The target was a serine O-acetyltransferase from Alphaproteobacteria.

Target sequence: MILFGIEVPARLAIGPGLVIPHSNGIVIGAGAIGSDVTIYQGVTFGANLADFDFDMDQRPIVEDKVIVTAGAKVIGSVRLGTGAVIGANAVVLSDIPPNMLAVGIPAIARARSKV

Starting minibinder: SRAEALRAANKAMSELKAFFYEVGTSDDVDEVRRAFNRIMDALQKFHDAVPDNPRAQRDYANAASIVREFWEDRQAEHAREHN

This is the structural model for those sequences.
């Protein structure tokens, strides 16, 4: 299924408040997307290649309030914790804790901000 | 068979992670090229093991596209350094 230039699996659960500022080049192979998530252009969520049976555990899980910035790739059985920010062009291959910033190739989680 | 497809998928995921590790950490384009060749071979074997699964074929195409994108970027960087 292609919606607004975005490839989306038919069975994907998406929470309210999804924001897609620029829809070009987005591929959403995630298992779930939470509420108030923002996804920029060129972002790819990719399943673990062993996912023959649409197992949600083999796809990225995007928790609430996550921001995935332009060009980032998020691949496999990973969880993007609530409020995490994925840096532009980062390649995420492991879980990102809540409220962390993930940058680089492969992405490494770093503290975002302090009180 | 399903067993063959799972082995191929697991190998391809392992090589994918190794490729991105080399992209992010290696200064040697030949190390990255060898990692690229390994992941592309593993992806081809995965593709060949799942001929009638449209979802697996799409996942293969997405992975291959990402790998080529990063390899092409690395080749361009190397070419600029060597005229």
């Amino acid at each position: 299924m292609i919606l607004f230039g975005i490839e989306v699996p038919a069975r994907l659960a998406i929470g309210p408040g999804l924001v897609i500022p620029h829809s070009n080049g987005i591929v959403i192979g995630a298992g779930a997307i939470g509420s108030d998530v923002t996804i920029y252009q060129g972002v790819t969520f990719g399943a673990n290649l062993a996912d023959f049976d649409f197992d949600m555990d083999q796809r990225p899980i995007v928790e609430d309030k996550v921001i995935v910035t332009a060009g980032a790739k998020v691949i496999g059985s990973v969880r993007l914790g609530t409020g995490a920010v994925i840096g532009a062009n980062a390649v995420v291959l492991s879980d990102i804790p809540p409220n962390m910033l993930a940058v680089g190739i492969p992405a490494i989680a770093r503290a975002r901000s302090k009180v | 068979s399903r067993a063959e497809a799972l082995r191929a998928a697991n190998k391809a995921m392992s090589e994918l992670k190794a490729f991105f590790y080399e992209v992010g950490t290696s200064d040697d384009v030949d190390e990255v090229r060898r990692a690229f060749n390994r992941i592309m071979d593993a992806l081809q074997k995965f593709h060949d093991a799942v001929p009638d699964n449209p979802r697996a074929q799409r996942d293969y195409a997405n992975a291959a596209s990402i790998v080529r994108e990063f390899w092409e970027d690395r080749q361009a960087e190397h070419a600029r350094e060597h005229n």

All structures and binding outcomes here were computed, and none was measured experimentally.

## Mutant 1: M13Q/Y21F

In the binder's first helix, M13 rested against target N48 and L49, while Y21 only grazed target P106. The pair of changes was predicted to be harmful. Q13 kept the N48 contact but traded its packing on L49 for a backbone hydrogen bond, and F21 remained peripheral. Lost nonpolar contact may have been the cost, though neither change was tried alone.

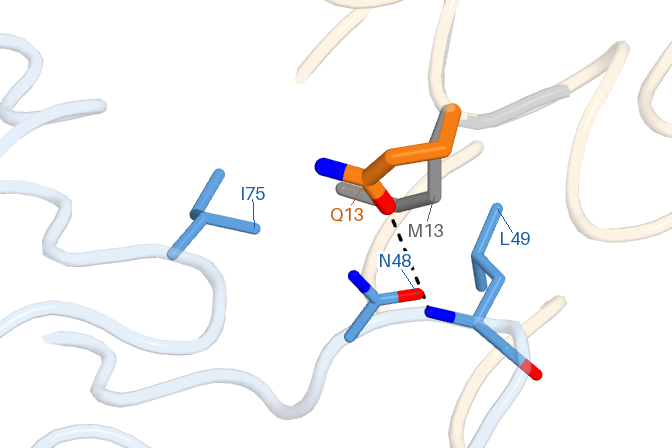
M13Q beside target N48, L49 and I75, with the old side chain in gray, the new one in orange and target residues in blue. Here and below, any dashes link polar atoms that lie close in one sampled model; the text follows the consensus of the predictions, so the two can differ.

## Mutant 2: A63P

A63, in the binder's third helix, lay just within reach of target L49. Proline here was predicted to be harmful. It packed against L49, but binder R55 lost its salt bridge to target D51, and binder A56 left target F52. Lacking a backbone NH, proline probably disturbed the helix.

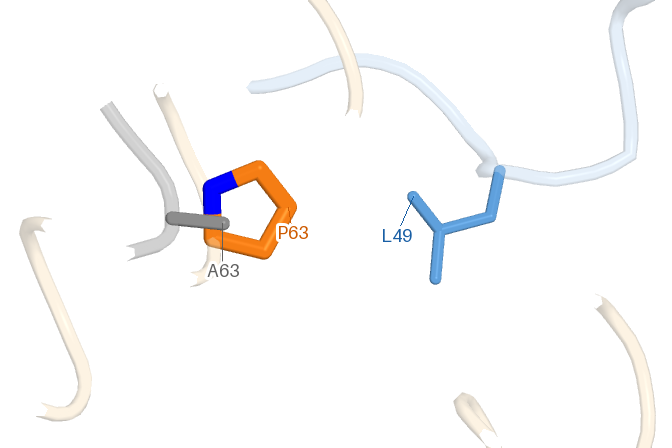
A63P next to target L49.

## Mutant 3: R2P/L43K

Binder R2 formed a salt bridge with target D53, and L43, in the second helix, brushed target L49. The prediction was that these changes were very harmful, and the binder could no longer be placed reliably. Proline removed a charge partner, and lysine put a charge where a leucine may have supported the helical bundle. Either could have contributed.

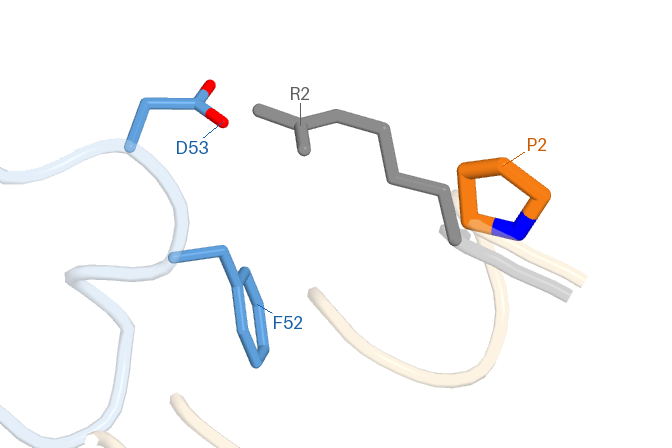
R2P, overlaid on the earlier pose, near target F52 and D53.

## Mutant 4: Y21K/D59H

Binder Y21 sat at the edge of target P106, and D59, in the third helix, made only glancing contact with target A47, L49, D51 and R59. Predicted to be helpful, this mutant became the running best.

H59 packed against target A47, L49 and D51 and hydrogen-bonded to both the backbone and side chain of D51. Binder L43 settled onto L49, and binder R55 now packed against D51 without a salt bridge. K21 stayed marginal, so the likelier source of the gain was replacing an acid near the acidic D51 with a hydrogen-bond donor.

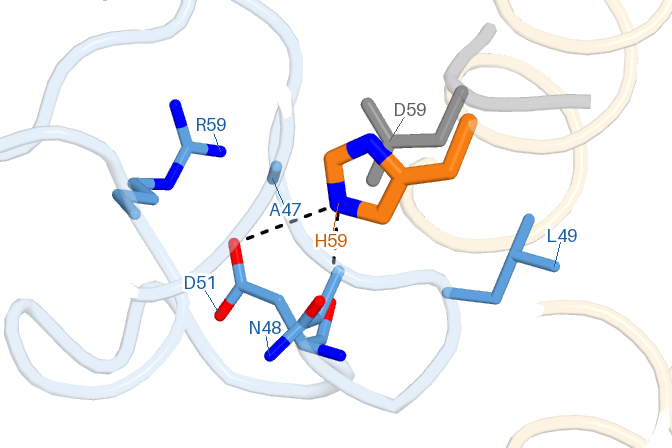
D59H among target A47, N48, L49, D51 and R59.

## Mutant 5: S14A

S14, in the binder's first helix, had no lasting contact with the target. Alanine was predicted to be harmless but brought no gain, and it was not kept. It made no steady contact either, as might be expected of a position off the interface.

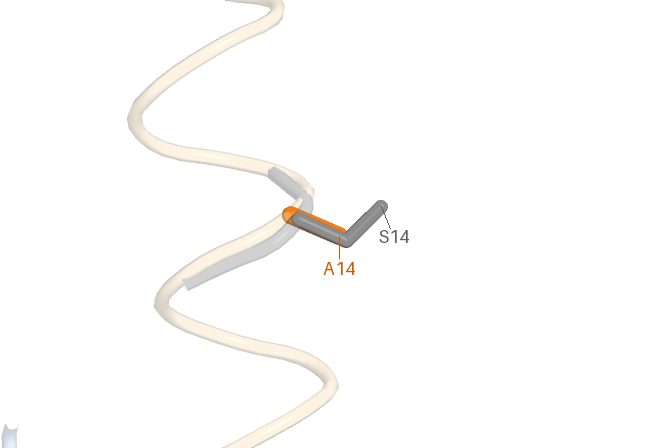
S14A, with no target residue near enough to draw.

## Mutant 6: A63K

Binder A63 still made only light contact with target L49. Lysine was predicted to be helpful and joined the running best. K63 hydrogen-bonded to the backbone of target A47 and packed against target L49 and I75, so its long carbon chain and terminal amine both appeared useful. The gain came despite the loss of two salt bridges, binder R2 to target D53 and binder R58 to target E7, and of binder A5's contact with target F52.

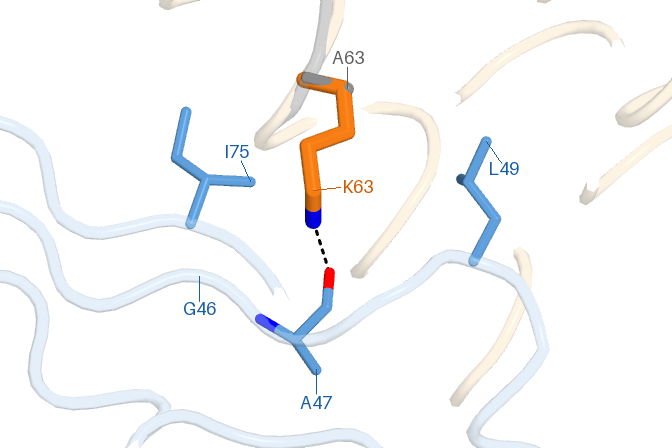
A63K with target G46, A47, L49 and I75.

## Mutant 7: F20I/G24I

In the binder's first helix, F20 covered the hydrophobic target residues V91, L93 and I105, and G24 just reached I105. Together the two isoleucines were predicted to be very harmful, leaving no dependable pose. A branched side chain may not have fitted the space at glycine 24, but this mutant could not separate the two changes.

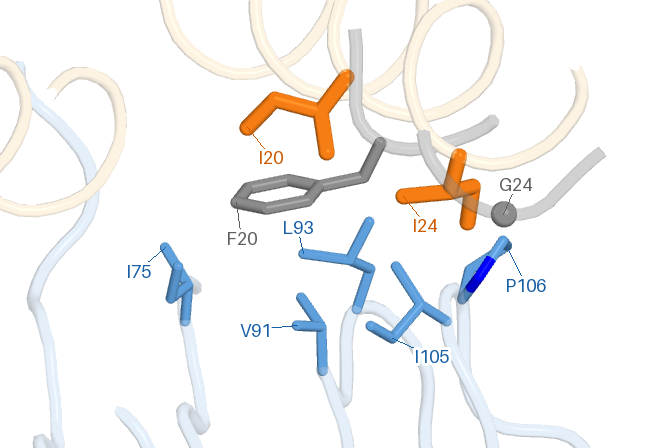
F20I and G24I, overlaid on the earlier pose, facing target I75, V91, L93, I105 and P106.

## Mutant 8: F46Y/A56G/E69I

Binder F46, in the second helix, packed against target L49 and F52. In the third helix, A56 touched target F52 and E69 paired with target K73. This combination was predicted to be harmful.

Y46 stayed on L49 and hydrogen-bonded to its backbone but left F52, while G56 and I69 made no steady contacts. Binder A5 regained F52, and binder H59 lost L49. The new hydrogen bond apparently did not make up for the lost packing and salt bridge.

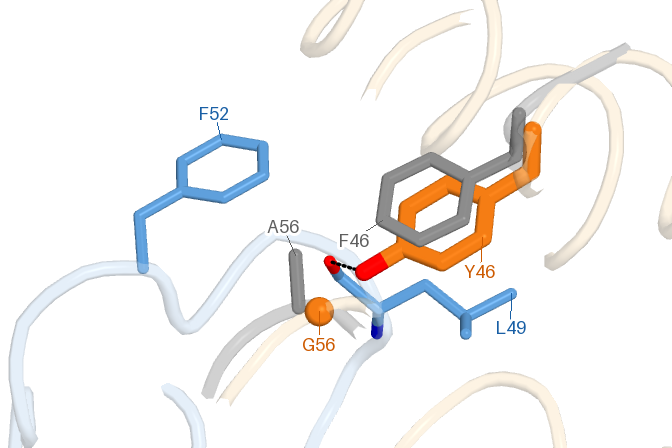
F46Y and A56G near target L49 and F52.

## Mutant 9: F20M/L43N/F70I

Three hydrophobic binder residues changed: F20 lay on target V91, L93 and I105, L43 on target L49, and F70 on target K73, V91 and I105. The result was predicted to be very harmful, with no trustworthy binding mode. Removing two rings from one patch while making position 43 polar may have weakened both the interface and the binder's core.

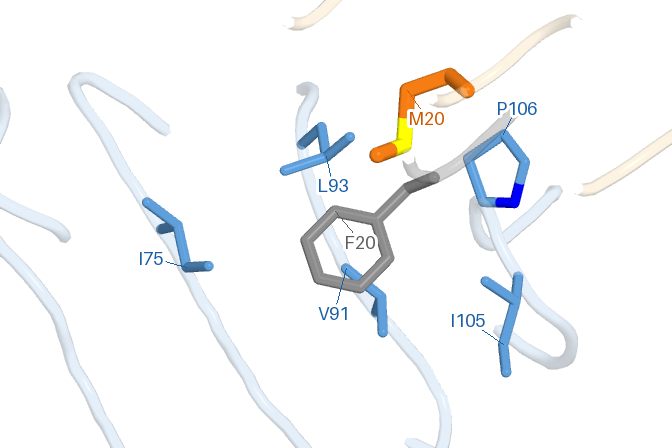
F20M, overlaid on the earlier pose, by target I75, V91, L93, I105 and P106.

## Mutant 10: F20M/H59N/F70Y

Binder F20 and F70 shared the patch around target V91 and I105, while H59 packed on target L49 and D51 and hydrogen-bonded to D51. Changing all three was predicted to be very harmful. M20 held only target L93, and Y70 kept V91 and I105 but lost target K73. N59 touched target F54 and gave up the bonds to D51. Two separate parts of the interface thus eroded together, which probably explained the size of the drop.

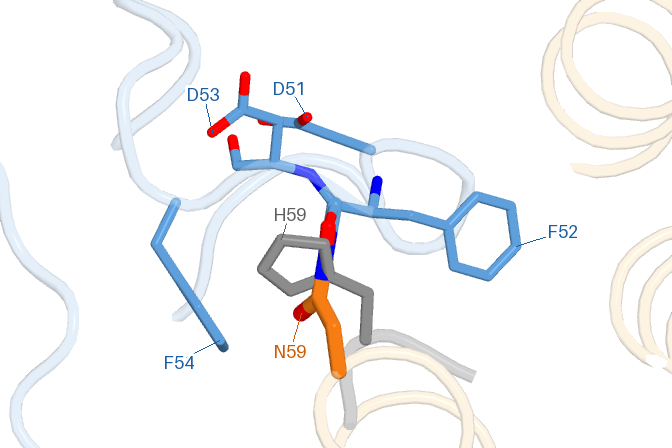
H59N, with the old binder overlaid on the new pose, near target D51, F52, D53 and F54.

## Mutant 11: K21M/K63Q/E69W

Binder K21 skimmed target P106, K63 engaged target A47, L49 and I75, and E69 formed a salt bridge with target K73. A very harmful effect was predicted.

M21 packed on P106, and Q63 kept the A47 hydrogen bond and L49 contact but no longer reached I75. W69 found no steady partner. Binder R58 recovered its salt bridge to target E7, but binder A9 lost target A50, and M13 came off target N48 and L49. That loosening of the first helix and the missing K73 pairing were both plausible causes.

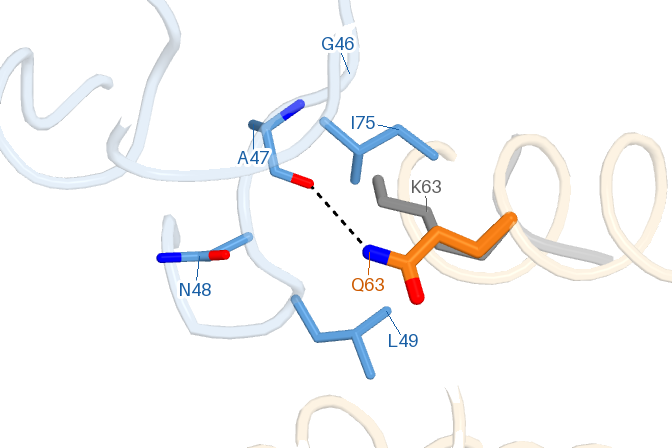
K63Q alongside target G46, A47, N48, L49 and I75.

## Mutant 12: F20I/V29Y/A56S

Binder F20 packed against target V91, L93 and I105, and A56 against target F52. V29, in the second helix, had no steady target contact. The three changes were predicted to be helpful, and all were carried into the running best.

I20 kept V91 and L93, S56 only grazed F52, and Y29 stayed off the interface. Binder A5 regained F52, but binder L16, L43 and F46 lost target I75, L49 and F52, respectively. These contacts did not explain the gain. Since F20I was tolerated here, G24I became the stronger suspect in mutant 7.

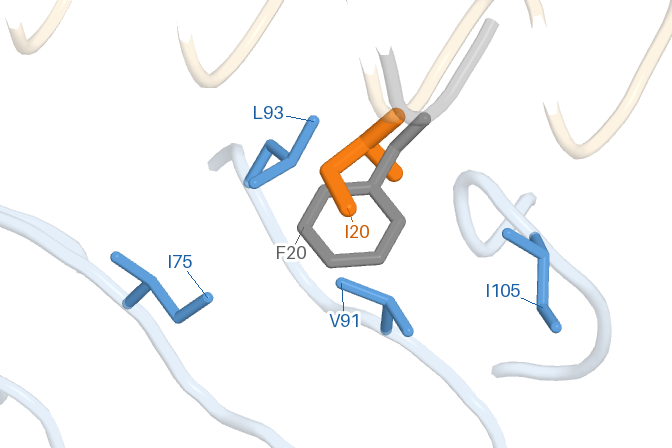
F20I against target I75, V91, L93 and I105.

## Mutant 13: F46A

Binder F46 now packed only against target L49. Cutting it back to alanine was predicted to be very harmful. A46 had no steady contact, and binder R55 came away from target D51 and D53. Renewed packing of binder L6 and A9 on target F52, and of L16 on target I75, did not compensate. The ring probably both covered L49 and filled space between the binder's helices.

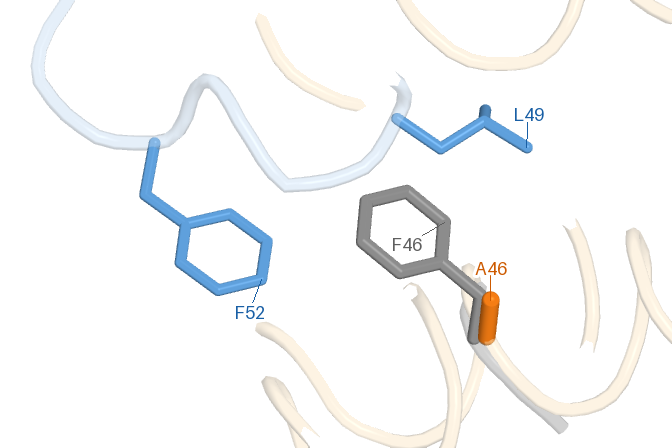
F46A near target L49 and F52.

## Mutant 14: A12G/F46V/R58M

Binder A12 lightly touched target L49, F46 packed against it, and R58 was again paired with target E7. This mutant was predicted to be very harmful. G12 and V46 only brushed L49, M58 had no steady partner, and binder F70 lost target K73. Binder L43 returned to L49, and R2 to its salt bridge with target D53. The outcome fitted a need for bulk at position 46, though the other changes may have added to it.

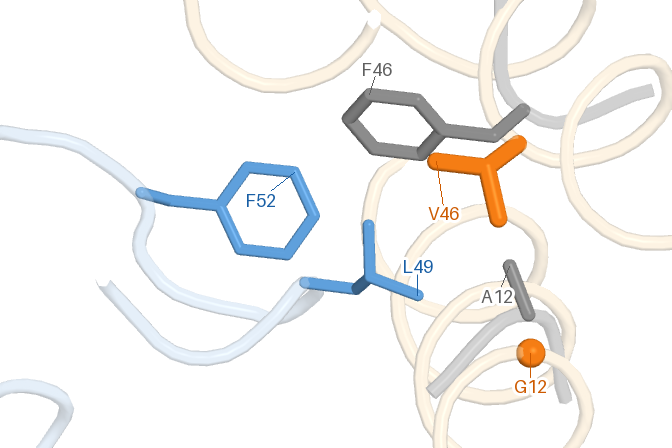
F46V and A12G around target L49 and F52.

## Mutant 15: A9I

A9, in the binder's first helix, sat against target L49 and A50. Isoleucine alone was predicted to be very harmful, and no convincing pose emerged. The helix seemed to approach this target loop too closely to accommodate a larger, branched side chain.

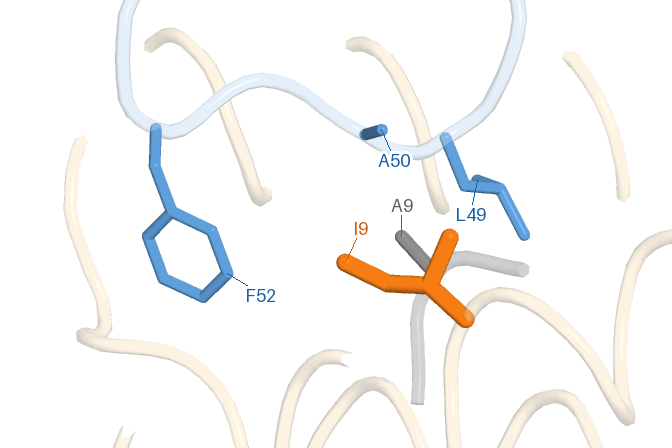
A9I facing target L49, A50 and F52.

## Mutant 16: A9P/M13V

Binder A9 contacted target L49 and A50, and M13, one turn along, contacted target N48 and L49. Replacing both was predicted to be very harmful, with the binder's position left uncertain. Proline probably distorted the helix at this close approach, and valine lacks methionine's reach.

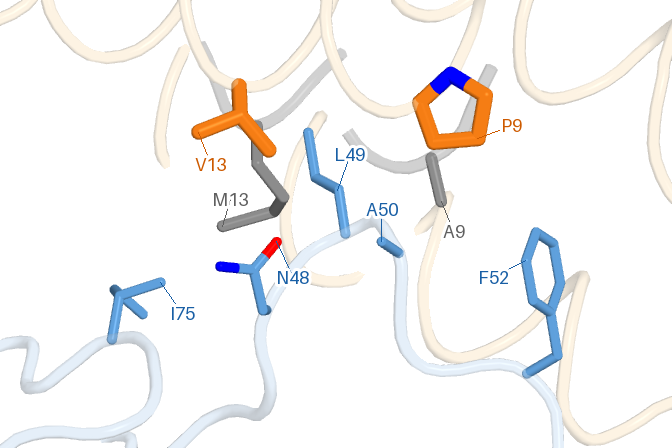
M13V and A9P beside target N48, L49, A50, F52 and I75.

## Mutant 17: R2H/N53I/R55K

Binder R2 packed on target F52, which the binder's loop residue N53 also grazed. Binder R55 lay across target D51, F52, D53 and F54, despite the nearby positive charges of target R11 and R59. The set was predicted to be very harmful and gave no reliable complex. Lysine may have failed to replace arginine's broad, flat contact, or isoleucine may have upset the binder's loop, but no change was isolated.

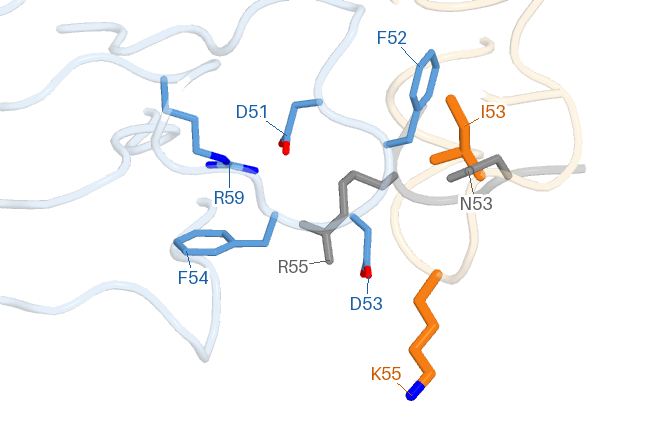
R55K and N53I, overlaid on the earlier pose, near target D51, F52, D53, F54 and R59.

## Mutant 18: N62R

N62, in the binder's third helix, made slight contact with target V27, T44 and G46. Arginine was predicted to be harmless, with no clear benefit, and was not adopted. R62 packed on V27 and formed a salt bridge with target E7. Binder R58 had already paired with E7, so another partner may have added little.

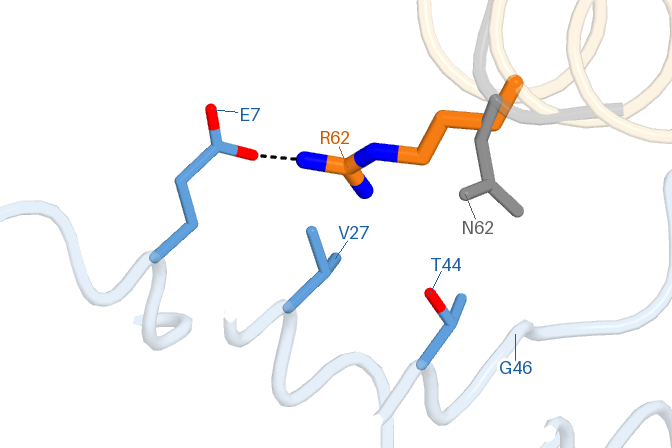
N62R with target E7, V27, T44 and G46.

## The best design and what the target wants

The best design was mutant 12, carrying F20I/Y21K/V29Y/A56S/D59H/A63K. It was predicted to be far better than the start, with a confidently modelled interface.

Final sequence: SRAEALRAANKAMSELKAFIKEVGTSDDYDEVRRAFNRIMDALQKFHDAVPDNPRSQRHYANKASIVREFWEDRQAEHAREHN

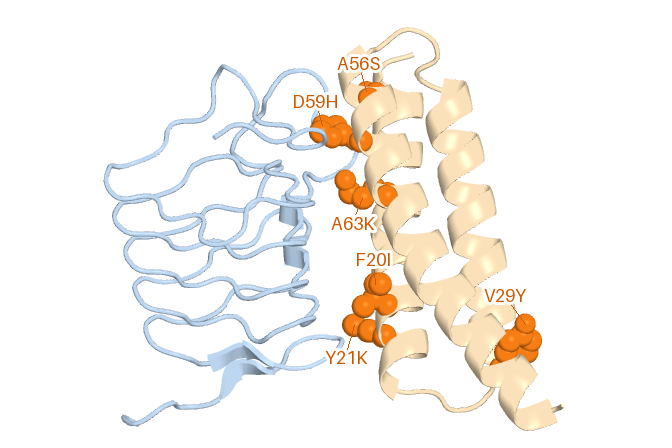
The final complex, with the target in pale blue, the binder in pale orange and side chains that differ from the start as orange spheres.

The predictions favored close packing around the target loop from A47 to F54, especially L49. On the binder, this meant a small alanine at 9 and a bulky phenylalanine at 46, both supported by single changes, and probably methionine at 13. Lysine at 63 combined packing on L49 with a hydrogen bond to the A47 backbone. Histidine at 59 hydrogen-bonded to target D51, and arginine at 55 lay along the same loop, though the evidence for both came from combined changes.

At the hydrophobic patch of target V91, L93 and I105, the favored designs had isoleucine or phenylalanine at binder position 20 and phenylalanine at 70. They also kept binder E69 opposite target K73. Salt bridges to target E7 and D53 seemed less important.

The predictions argued against enlarging binder position 9, shrinking 46, putting proline within the contacting helices and, less certainly, adding bulk at 24. A new hydrogen bond or salt bridge was not enough in itself, particularly when it came at the expense of nonpolar packing.